# Designing a minibinder against a DUF3231 family protein

The target is a DUF3231 family protein from the Terrabacteria group, possibly just one domain of it.

Target sequence: MGILSGKPEDEPLHFGEVFGIWTHLLTNNGLIAAYQTFSNHVGDVDLKKHIDESIQGMKEENLQLEKLFKTNGIGLPPAPPERPQANLEEIPVGARFSDPEISAALSLDVAKGLVACSQVMGQSIREDVAMMYGQFHMKKALFGAKMLLVY

The starting binder is a helical miniprotein of 91 residues: DFFGDFGDDSYDPYQFVQLAQFLYMQDTGDDDFLDFLFDEIDDEYDAFYSEDVWNFLLDHEDELTDAMNNAAYMPLDEAIEYLKELFKKLR

Predicted starting complex, target first:
């Protein structure tokens, strides 16, 4: 924060920032629900840990972004209901996502998420938005590296 | 290419669907904008993912990309008005 008037939070958010954040929230909301289903379906313990870590990471991003929107008077995108935990044994085998399908989805979503974070950061006028997305990008890159170590 | 390279000044066509959703949700009482997307379709859950909406967005990909780039640094209310008028014009 600056010492004088003209602090970043006193400036209006611009469309690029708002649309980028809004779609990030919309995407996270959908992925959280989908990954909760994946967490119920996955057989591999290490892959399950990465799914659950990704859910938590997206929830932490959402808390920061929702606070930003609330303080700037901007409405949140819709969210599907969260999926409850379920026992893998109670899900018919033919109705399960396989571990390779889940792993491919996570890898693709990480790659798309890295690009999306860079785009919002590059379009940001407000320094606080740019810094937030730099941190999101760095954490997502670290998570992606951890995915490569799991097999 | 849905999963192709993410360029500096290009947008994934799926982002245009999200743009339509965003514009709708900023003022759900805007009947002129809604008539294009929702009042002609009984189920608003499927409206944004209809083949007709998808083909419309793809047919105007260049105009929508230019508009998104022009709007990026506009104040929010100005950008919403600009983009809604663009949608009406392209229709």
């Amino acid at each position: 924060m600056g010492i004088l008037s003209g602090k970043p939070e006193d400036e209006p958010l611009h469309f690029g920032e708002v649309f980028g954040i809004w779609t990030h929230l919309l995407t996270n909301n959908g992925l959280i629900a989908a990954y909760q289903t994946f967490s119920n379906h996955v057989g591999d313990v290490d892959l399950k840990k990465h799914i659950d870590e990704s859910i938590q990471g997206m929830k932490e991003e959402n808390l920061q972004l929702e606070k930003l929107f609330k303080t700037n008077g901007i409405g949140l995108p819709p969210a599907p209901p969260e999926r409850p935990q379920a026992n893998l044994e109670e899900i018919p085998v033919g109705a399960r996502f396989s571990d390779p399908e889940i792993s491919a989805a996570l890898s693709l979503d990480v790659a798309k998420g890295l690009v999306a974070c860079s785009q919002v950061m590059g379009q940001s006028i407000r320094e606080d938005v740019a810094m937030m997305y730099g941190q999101f990008h760095m954490k997502k890159a670290l998570f992606g590296a951890k995915m490569l170590l799991v097999y | 290419d849905f999963f192709g390279d993410f360029g500096d000044d290009s947008y994934d066509p799926y982002q245009f669907v999200q743009l339509a959703q965003f514009l709708y949700m900023q003022d759900t009482g805007d009947d002129d904008f809604l008539d294009f997307l929702f009042d002609e379709i009984d189920d608003e859950y499927d409206a944004f993912y209809s083949e007709d909406v998808w083909n419309f967005l793809l047919d105007h990909e260049d105009e929508l990309t230019d508009a998104m780039n022009n709007a990026a640094y506009m104040p929010l209310d100005e950008a919403i008005e600009y983009l809604k008028e663009l949608f009406k014009k392209l229709r």

The target's site combines a helical stretch rich in nonpolar side chains (F15, V18, F19, W22, L26), nearby loop prolines (P78, P80) and polar groups (T23, T27, Q119, Q123). All structures and binding outcomes here are computed, and none has been checked by experiment.

Mutations always refer to the binder. Each design is made from the running best and compared with it.

## F3E+F6L

Problem: In helix 1, binder F3 has no steady target contact, while binder F6 rests against target V115. Does F3E+F6L cost us anything in binding?

Solution: No cost; predicted binding holds. Neither new residue keeps a steady contact, so the touch on target V115 appears dispensable. The starting design remains the running best.

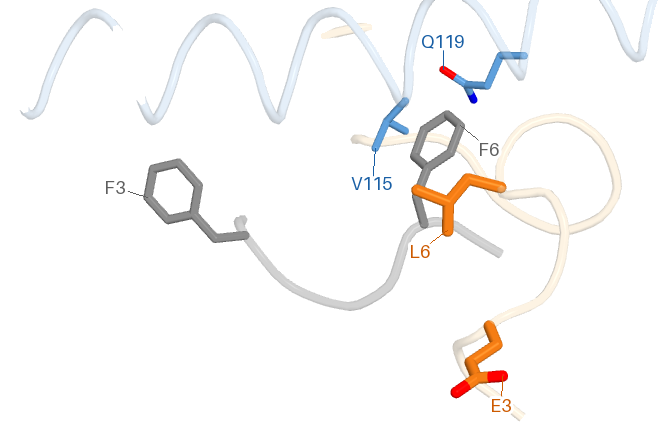
F3E+F6L near target V115 and Q119, with the old binder laid onto the new pose; old side chains are gray, new ones orange and target residues blue. Only one of the repeated predictions is pictured each time, with dashes for its possible hydrogen bonds; the text follows the consensus of the predictions, so the two can differ.

## A79G+L83F

Problem: Binder A79 and L83, in helix 5, both contact target F15. What does A79G+L83F do to the interaction?

Solution: Nothing notable; the modelled interaction holds. Binder G79 only grazes target F15, but binder F83 and I80 lie against it, and the backbone of binder Y73 gains a hydrogen bond to target H14. These gains may offset the lost methyl group. The pair is not kept.

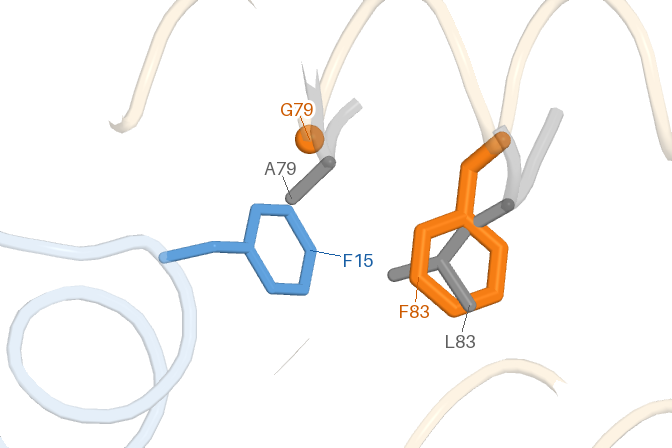
A79G+L83F beside target F15.

## L19Y+P75T

Problem: Binder L19, in helix 2, contacts target F15 and F19, and binder loop residue P75 brushes target H14. Is L19Y+P75T better or worse to order than the running best?

Solution: Much worse; predicted binding drops sharply, and the pair is discarded. No reliable pose emerges, so contacts cannot explain the result. Tyrosine may crowd the target's rings, or losing proline may loosen the binder's loop.

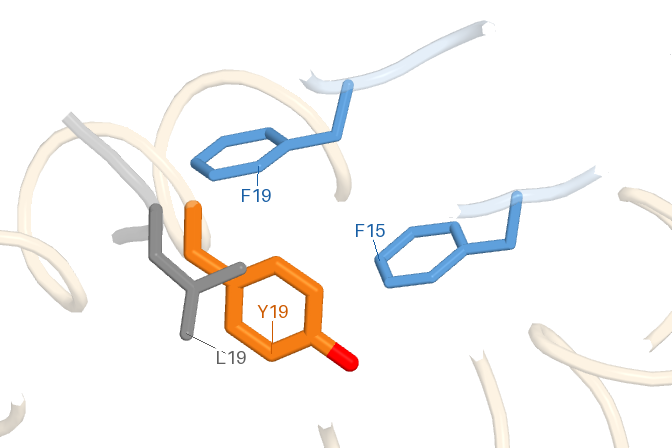
L19Y beside target F15 and F19.

## Y11F+L76K

Problem: Binder loop residue Y11 hydrogen-bonds to target Q123, and binder L76, in helix 5, contacts target F15, V18 and I74. Would Y11F+L76K strengthen the grip?

Solution: No, it greatly weakens the predicted grip and is set aside. The pose shifts, and binder F11, lacking the hydroxyl, has no steady contact. Binder K76 reaches target V18 and I74 and forms a backbone hydrogen bond with target L13, but leaves target F15. Both the lost polar link and a charge near nonpolar surface could hurt.

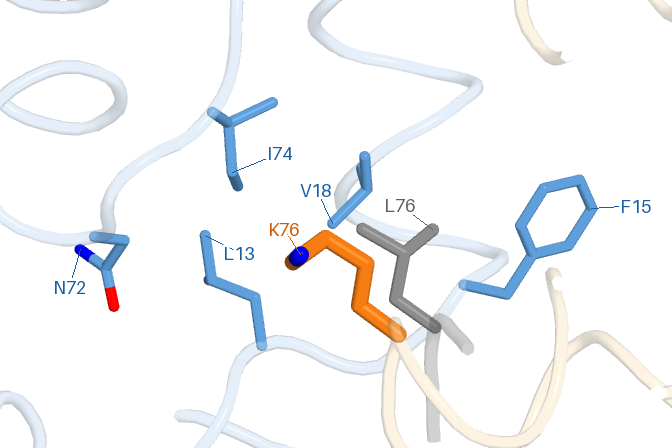
L76K among target L13, F15, V18, N72 and I74.

## Q18A+M68L

Problem: Binder Q18, in helix 2, touches target F19 and T23, and binder M68, in helix 4, touches target F15 and F19. How does Q18A+M68L look for binding?

Solution: Promising: predicted binding improves, and this becomes the running best. Both new residues keep the same partners, and binder Y73 gains a hydrogen bond to the backbone of target G122. Small, helix-friendly alanine and less flexible leucine may fit more neatly around target F19, though their contributions cannot be separated.

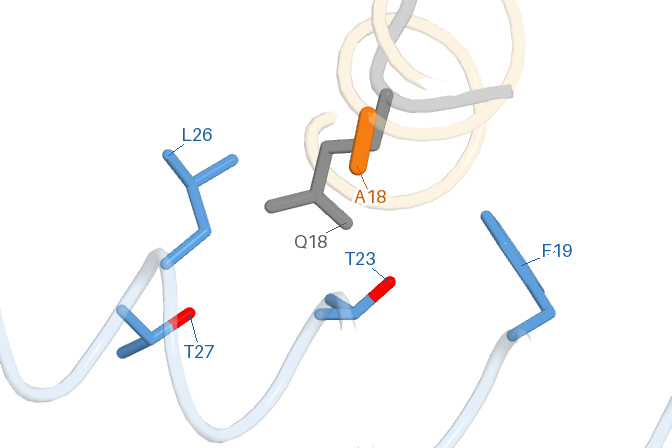
Q18A near target F19, T23, L26 and T27.

## Q21P+L34P

Problem: Binder Q21, in helix 2, lies against target W22, while binder loop residue L34 has no steady contact. Does Q21P+L34P cost us anything?

Solution: Yes, some predicted binding is lost, so the pair is dropped. Binder P21 hardly reaches target W22, and binder P34 makes no steady contact. Binder A18 and L68 lose target F19, despite new contacts from binder P75 and L76 to target H14 and L13. Proline cannot donate a backbone hydrogen bond and may distort helix 2.

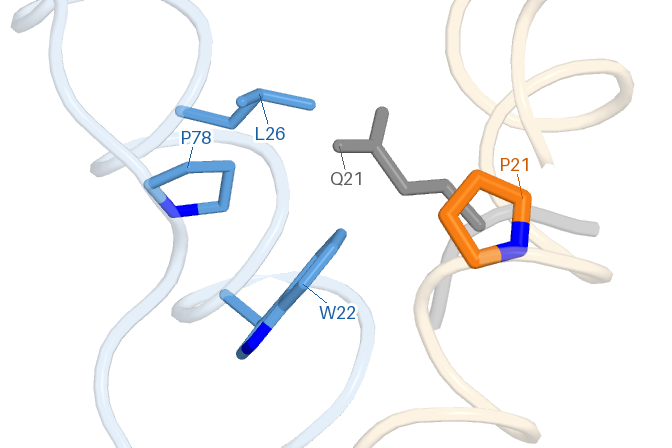
Q21P near target W22, L26 and P78.

## M25F+A72D

Problem: Binder M25, in helix 2, contacts target W22 and P78. Binder A72, in helix 4, touches target Q123 and shares a backbone hydrogen bond with target G16. What does M25F+A72D do to the interaction?

Solution: It loosens the modelled interaction considerably and is not kept. Both positions retain their partners, and binder D72 even hydrogen-bonds to target Q123. However, binder Y11 loses target Q119 and Q123, and binder Q15 loses its hydrogen bond to target Q119. Aspartate may compete for the glutamine and upset this network, though the added ring could also contribute.

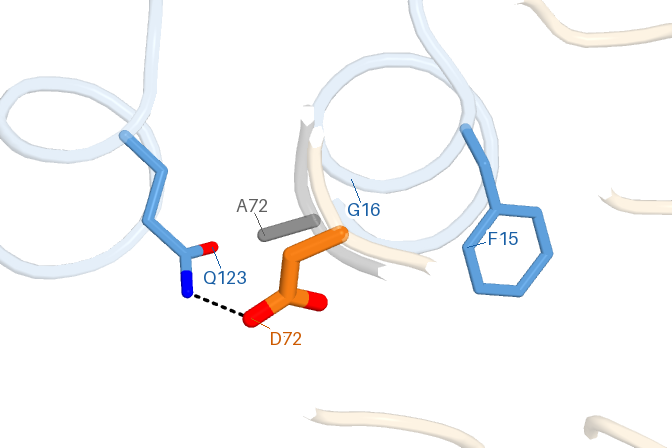
A72D beside target F15, G16 and Q123.

## D46E+F87I

Problem: Neither binder D46, in helix 3, nor binder F87, in helix 5, steadily touches the target. Would D46E+F87I bind better or worse?

Solution: Neither; it is predicted to be about the same. The new residues also make no steady contact, and preserving charge at one position and nonpolar character at the other probably disturbs little. The running best stays.

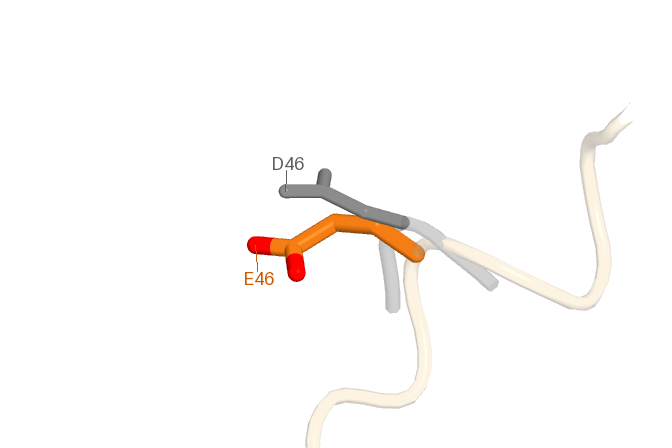
D46E, with no target residue close enough to be drawn.

## Q15L+F22M

Problem: In helix 2, binder Q15 hydrogen-bonds to target Q119, and binder F22 nestles among target F15, V18, F19 and W22. Would Q15L+F22M strengthen the grip?

Solution: No, the predicted grip is far weaker, and the pair is discarded. The pose moves: binder L15 only skims target F19 and T23, and binder M22 misses target V18. Binder Y11 loses both target glutamines, and binder A18 loses target F19. Leucine cannot replace the amide's hydrogen bond, and methionine may fill the pocket less well than a flat ring.

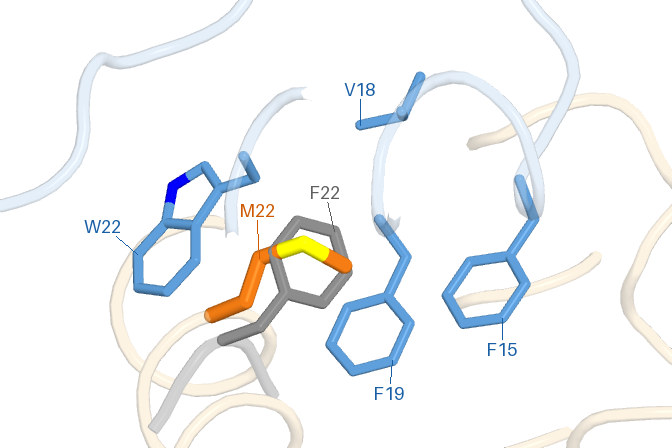
F22M among target F15, V18, F19 and W22.

## L19W+Q21L

Problem: In the running best, binder L19 contacts target F19 and binder Q21 contacts target W22. How does L19W+Q21L look?

Solution: Poor; predicted binding deteriorates badly, and the pair is dropped. Binder W19 reaches target F15 and F19, and binder L21 stays against target W22. Yet binder L68 loses target F19, binder Y11 loses target Q119, and binder Y73 loses its bond to target G122. Bulk at binder position 19 may displace neighbours, which would also fit L19Y, but neither mutation is tested alone.

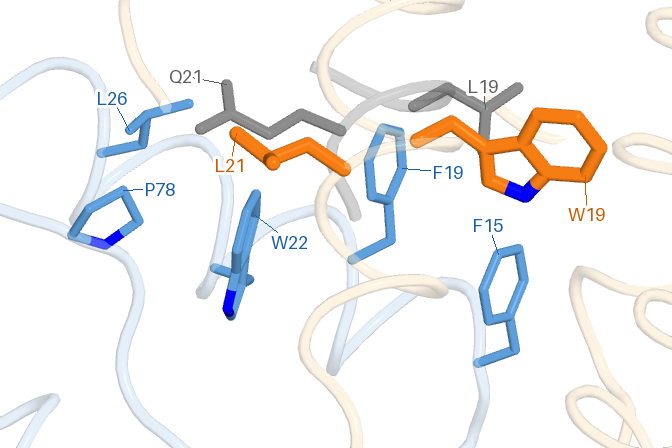
L19W+Q21L near target F15, F19, W22, L26 and P78.

## Y45D+A79F

Problem: Binder Y45, in helix 3, lies against target P78 and A79 and hydrogen-bonds to the backbone of target P78. Binder A79 touches target F15. Does Y45D+A79F cost us anything?

Solution: Yes, a great deal of predicted binding is lost, and the pair is not kept. With no trustworthy pose, the cause is uncertain. Aspartate removes a ring well suited to covering proline, while phenylalanine may overfill a spot where alanine and glycine fit.

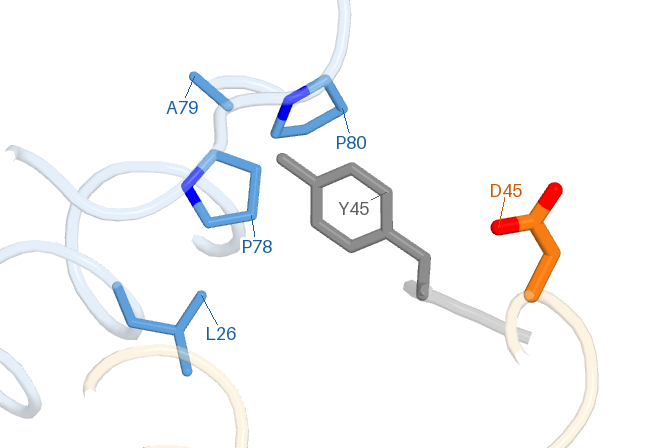
Y45D laid onto the earlier design's pose, near target L26, P78, A79 and P80.

## F6L+Q21V

Problem: Binder F6 has no steady contact in the running best, and binder Q21 touches target W22. What does F6L+Q21V do to the interaction?

Solution: It tightens the modelled interaction and becomes the running best. Binder L6 makes no steady contact and binder V21 keeps target W22, while binder Y14 gains contact with target T23 and a hydrogen bond to target T27. Compact valine may help helix 2 settle. F6L changed little alongside F3E, which points toward Q21V without isolating it.

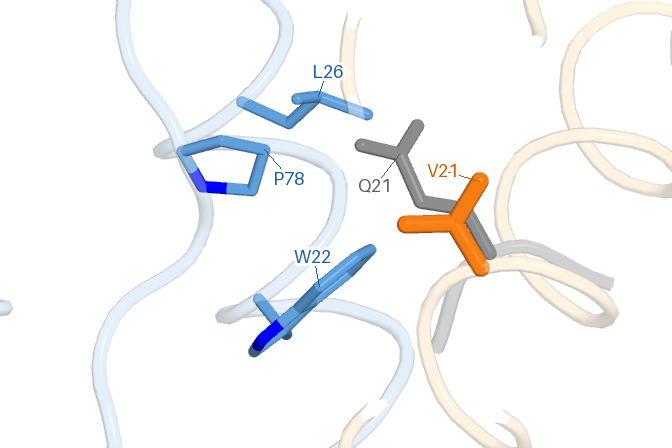
Q21V near target W22, L26 and P78.

## Y14T+A71W

Problem: Binder Y14, in helix 2, contacts target T23 and L26 and hydrogen-bonds to target T27. Binder A71, in helix 4, touches target F15. Is Y14T+A71W better or worse to order?

Solution: Far worse; predicted binding falls steeply, so it is set aside. Binder T14 has no steady contact, and binder W71 only grazes target F15. Binder Y45 gains target A79, but binder Y11 loses target Q119. Threonine probably lacks the reach, and tryptophan may not fit alanine's space.

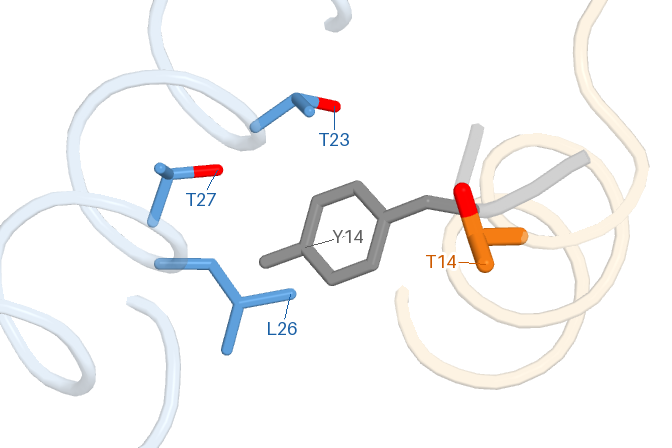
Y14T near target T23, L26 and T27.

## Y14H+F22Y

Problem: Binder Y14 spans target T23, L26 and T27, and binder F22 sits among target F15, V18, F19 and W22. Would Y14H+F22Y strengthen the grip?

Solution: No, it weakens the predicted grip severely and is discarded. Binder H14, like threonine before it, makes no steady contact. Binder Y22 keeps its partners, but binder A72 loses target Q123 and binder Y73 loses its bond to target G122. Histidine may be too short, and a hydroxyl may be costly to bury in the nonpolar pocket.

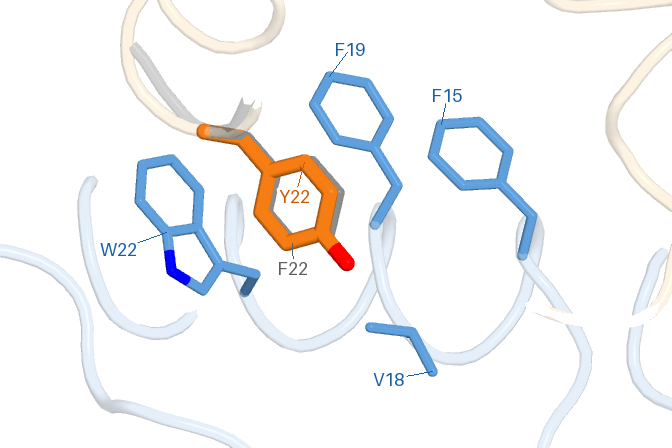
F22Y among target F15, V18, F19 and W22.

## F22L+M74L

Problem: Binder F22 occupies that same pocket, and binder loop residue M74 shares a backbone hydrogen bond with target F15. How does F22L+M74L look?

Solution: Poor; predicted binding deteriorates sharply, and the pair is dropped. Binder L74 preserves the backbone bond, but binder L22 touches only target W22, and binder A18 loses target F19. An underfilled pocket is the likelier cause, although M74L may contribute.

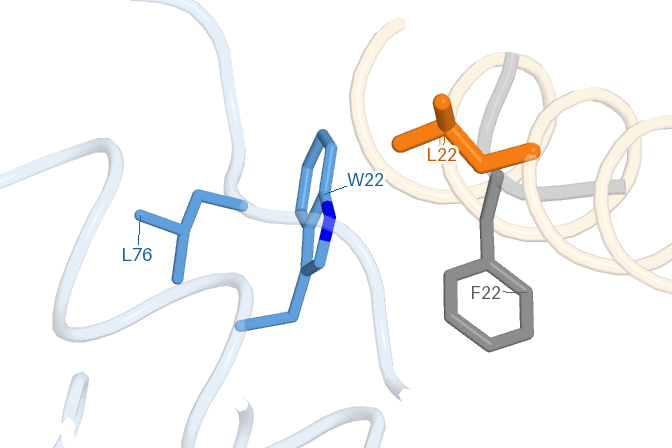
F22L with target W22 and L76, the old binder laid onto the new pose.

## P13A+M25V

Problem: In helix 2, binder P13 has no steady contact, while binder M25 touches target P78. Does P13A+M25V cost us anything?

Solution: Yes, the predicted loss is large, and the running best stays. The pose shifts, and neither new residue holds a contact. Binder F2 gains target G16 and Q123, and binder Q15 gains target F19, but binder S10 and Y11 lose their links to the target glutamines. Valine may be too short, or proline may have been positioning the preceding loop.

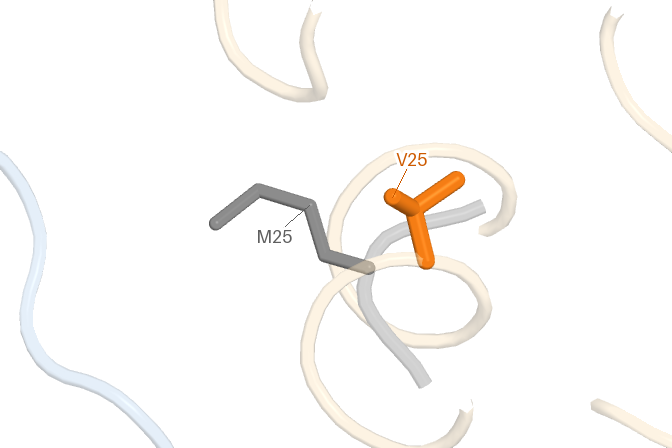
M25V, with the old binder laid onto the new pose and no target residue close enough to be drawn.

## What this target wants from a binder

The best design carries F6L+Q18A+Q21V+M68L. Its modelled interface is confident, and it is predicted to bind better than the start.

Its sequence: DFFGDLGDDSYDPYQFVALAVFLYMQDTGDDDFLDFLFDEIDDEYDAFYSEDVWNFLLDHEDELTDALNNAAYMPLDEAIEYLKELFKKLR

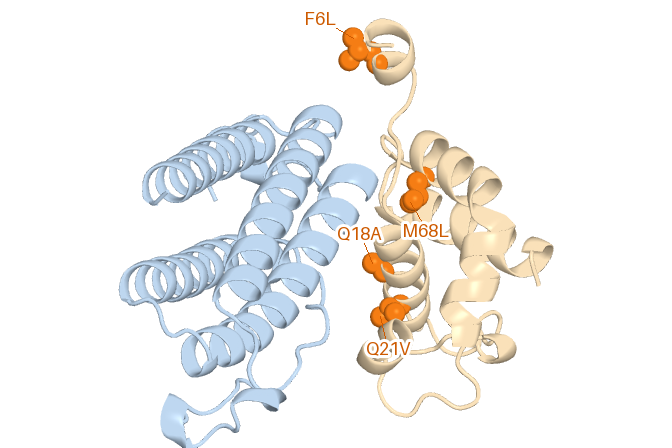
The whole final complex, with the target pale blue, the binder pale orange and side chains that differ from the start as orange spheres.

Because the mutations come in pairs, preferences at single positions remain inferences. The predictions favor a closely fitted nonpolar core, with binder F22 among target F15, V18, F19 and W22. Around it they favor leucines at binder positions 19, 68 and 76, compact binder A18 and V21, and small residues at binder positions 71, 72 and 79. The backbones of binder A72 and M74 bond to target G16 and F15.

At the rim, they favor side chains with reach: binder Y14 for target T23, L26 and T27, binder M25 and Y45 for target P78, and binder Y73 for the backbone of target G122. Binder D9, S10, Y11 and Q15 supply hydrogen bonds to target Q119 and Q123, a network often eroded in poorer designs.

The predictions argue against replacing binder F22 or Y14, putting large rings at binder positions 19, 71 or 79, adding charge at binder positions 45, 72 or 76, and placing proline in the middle of helix 2.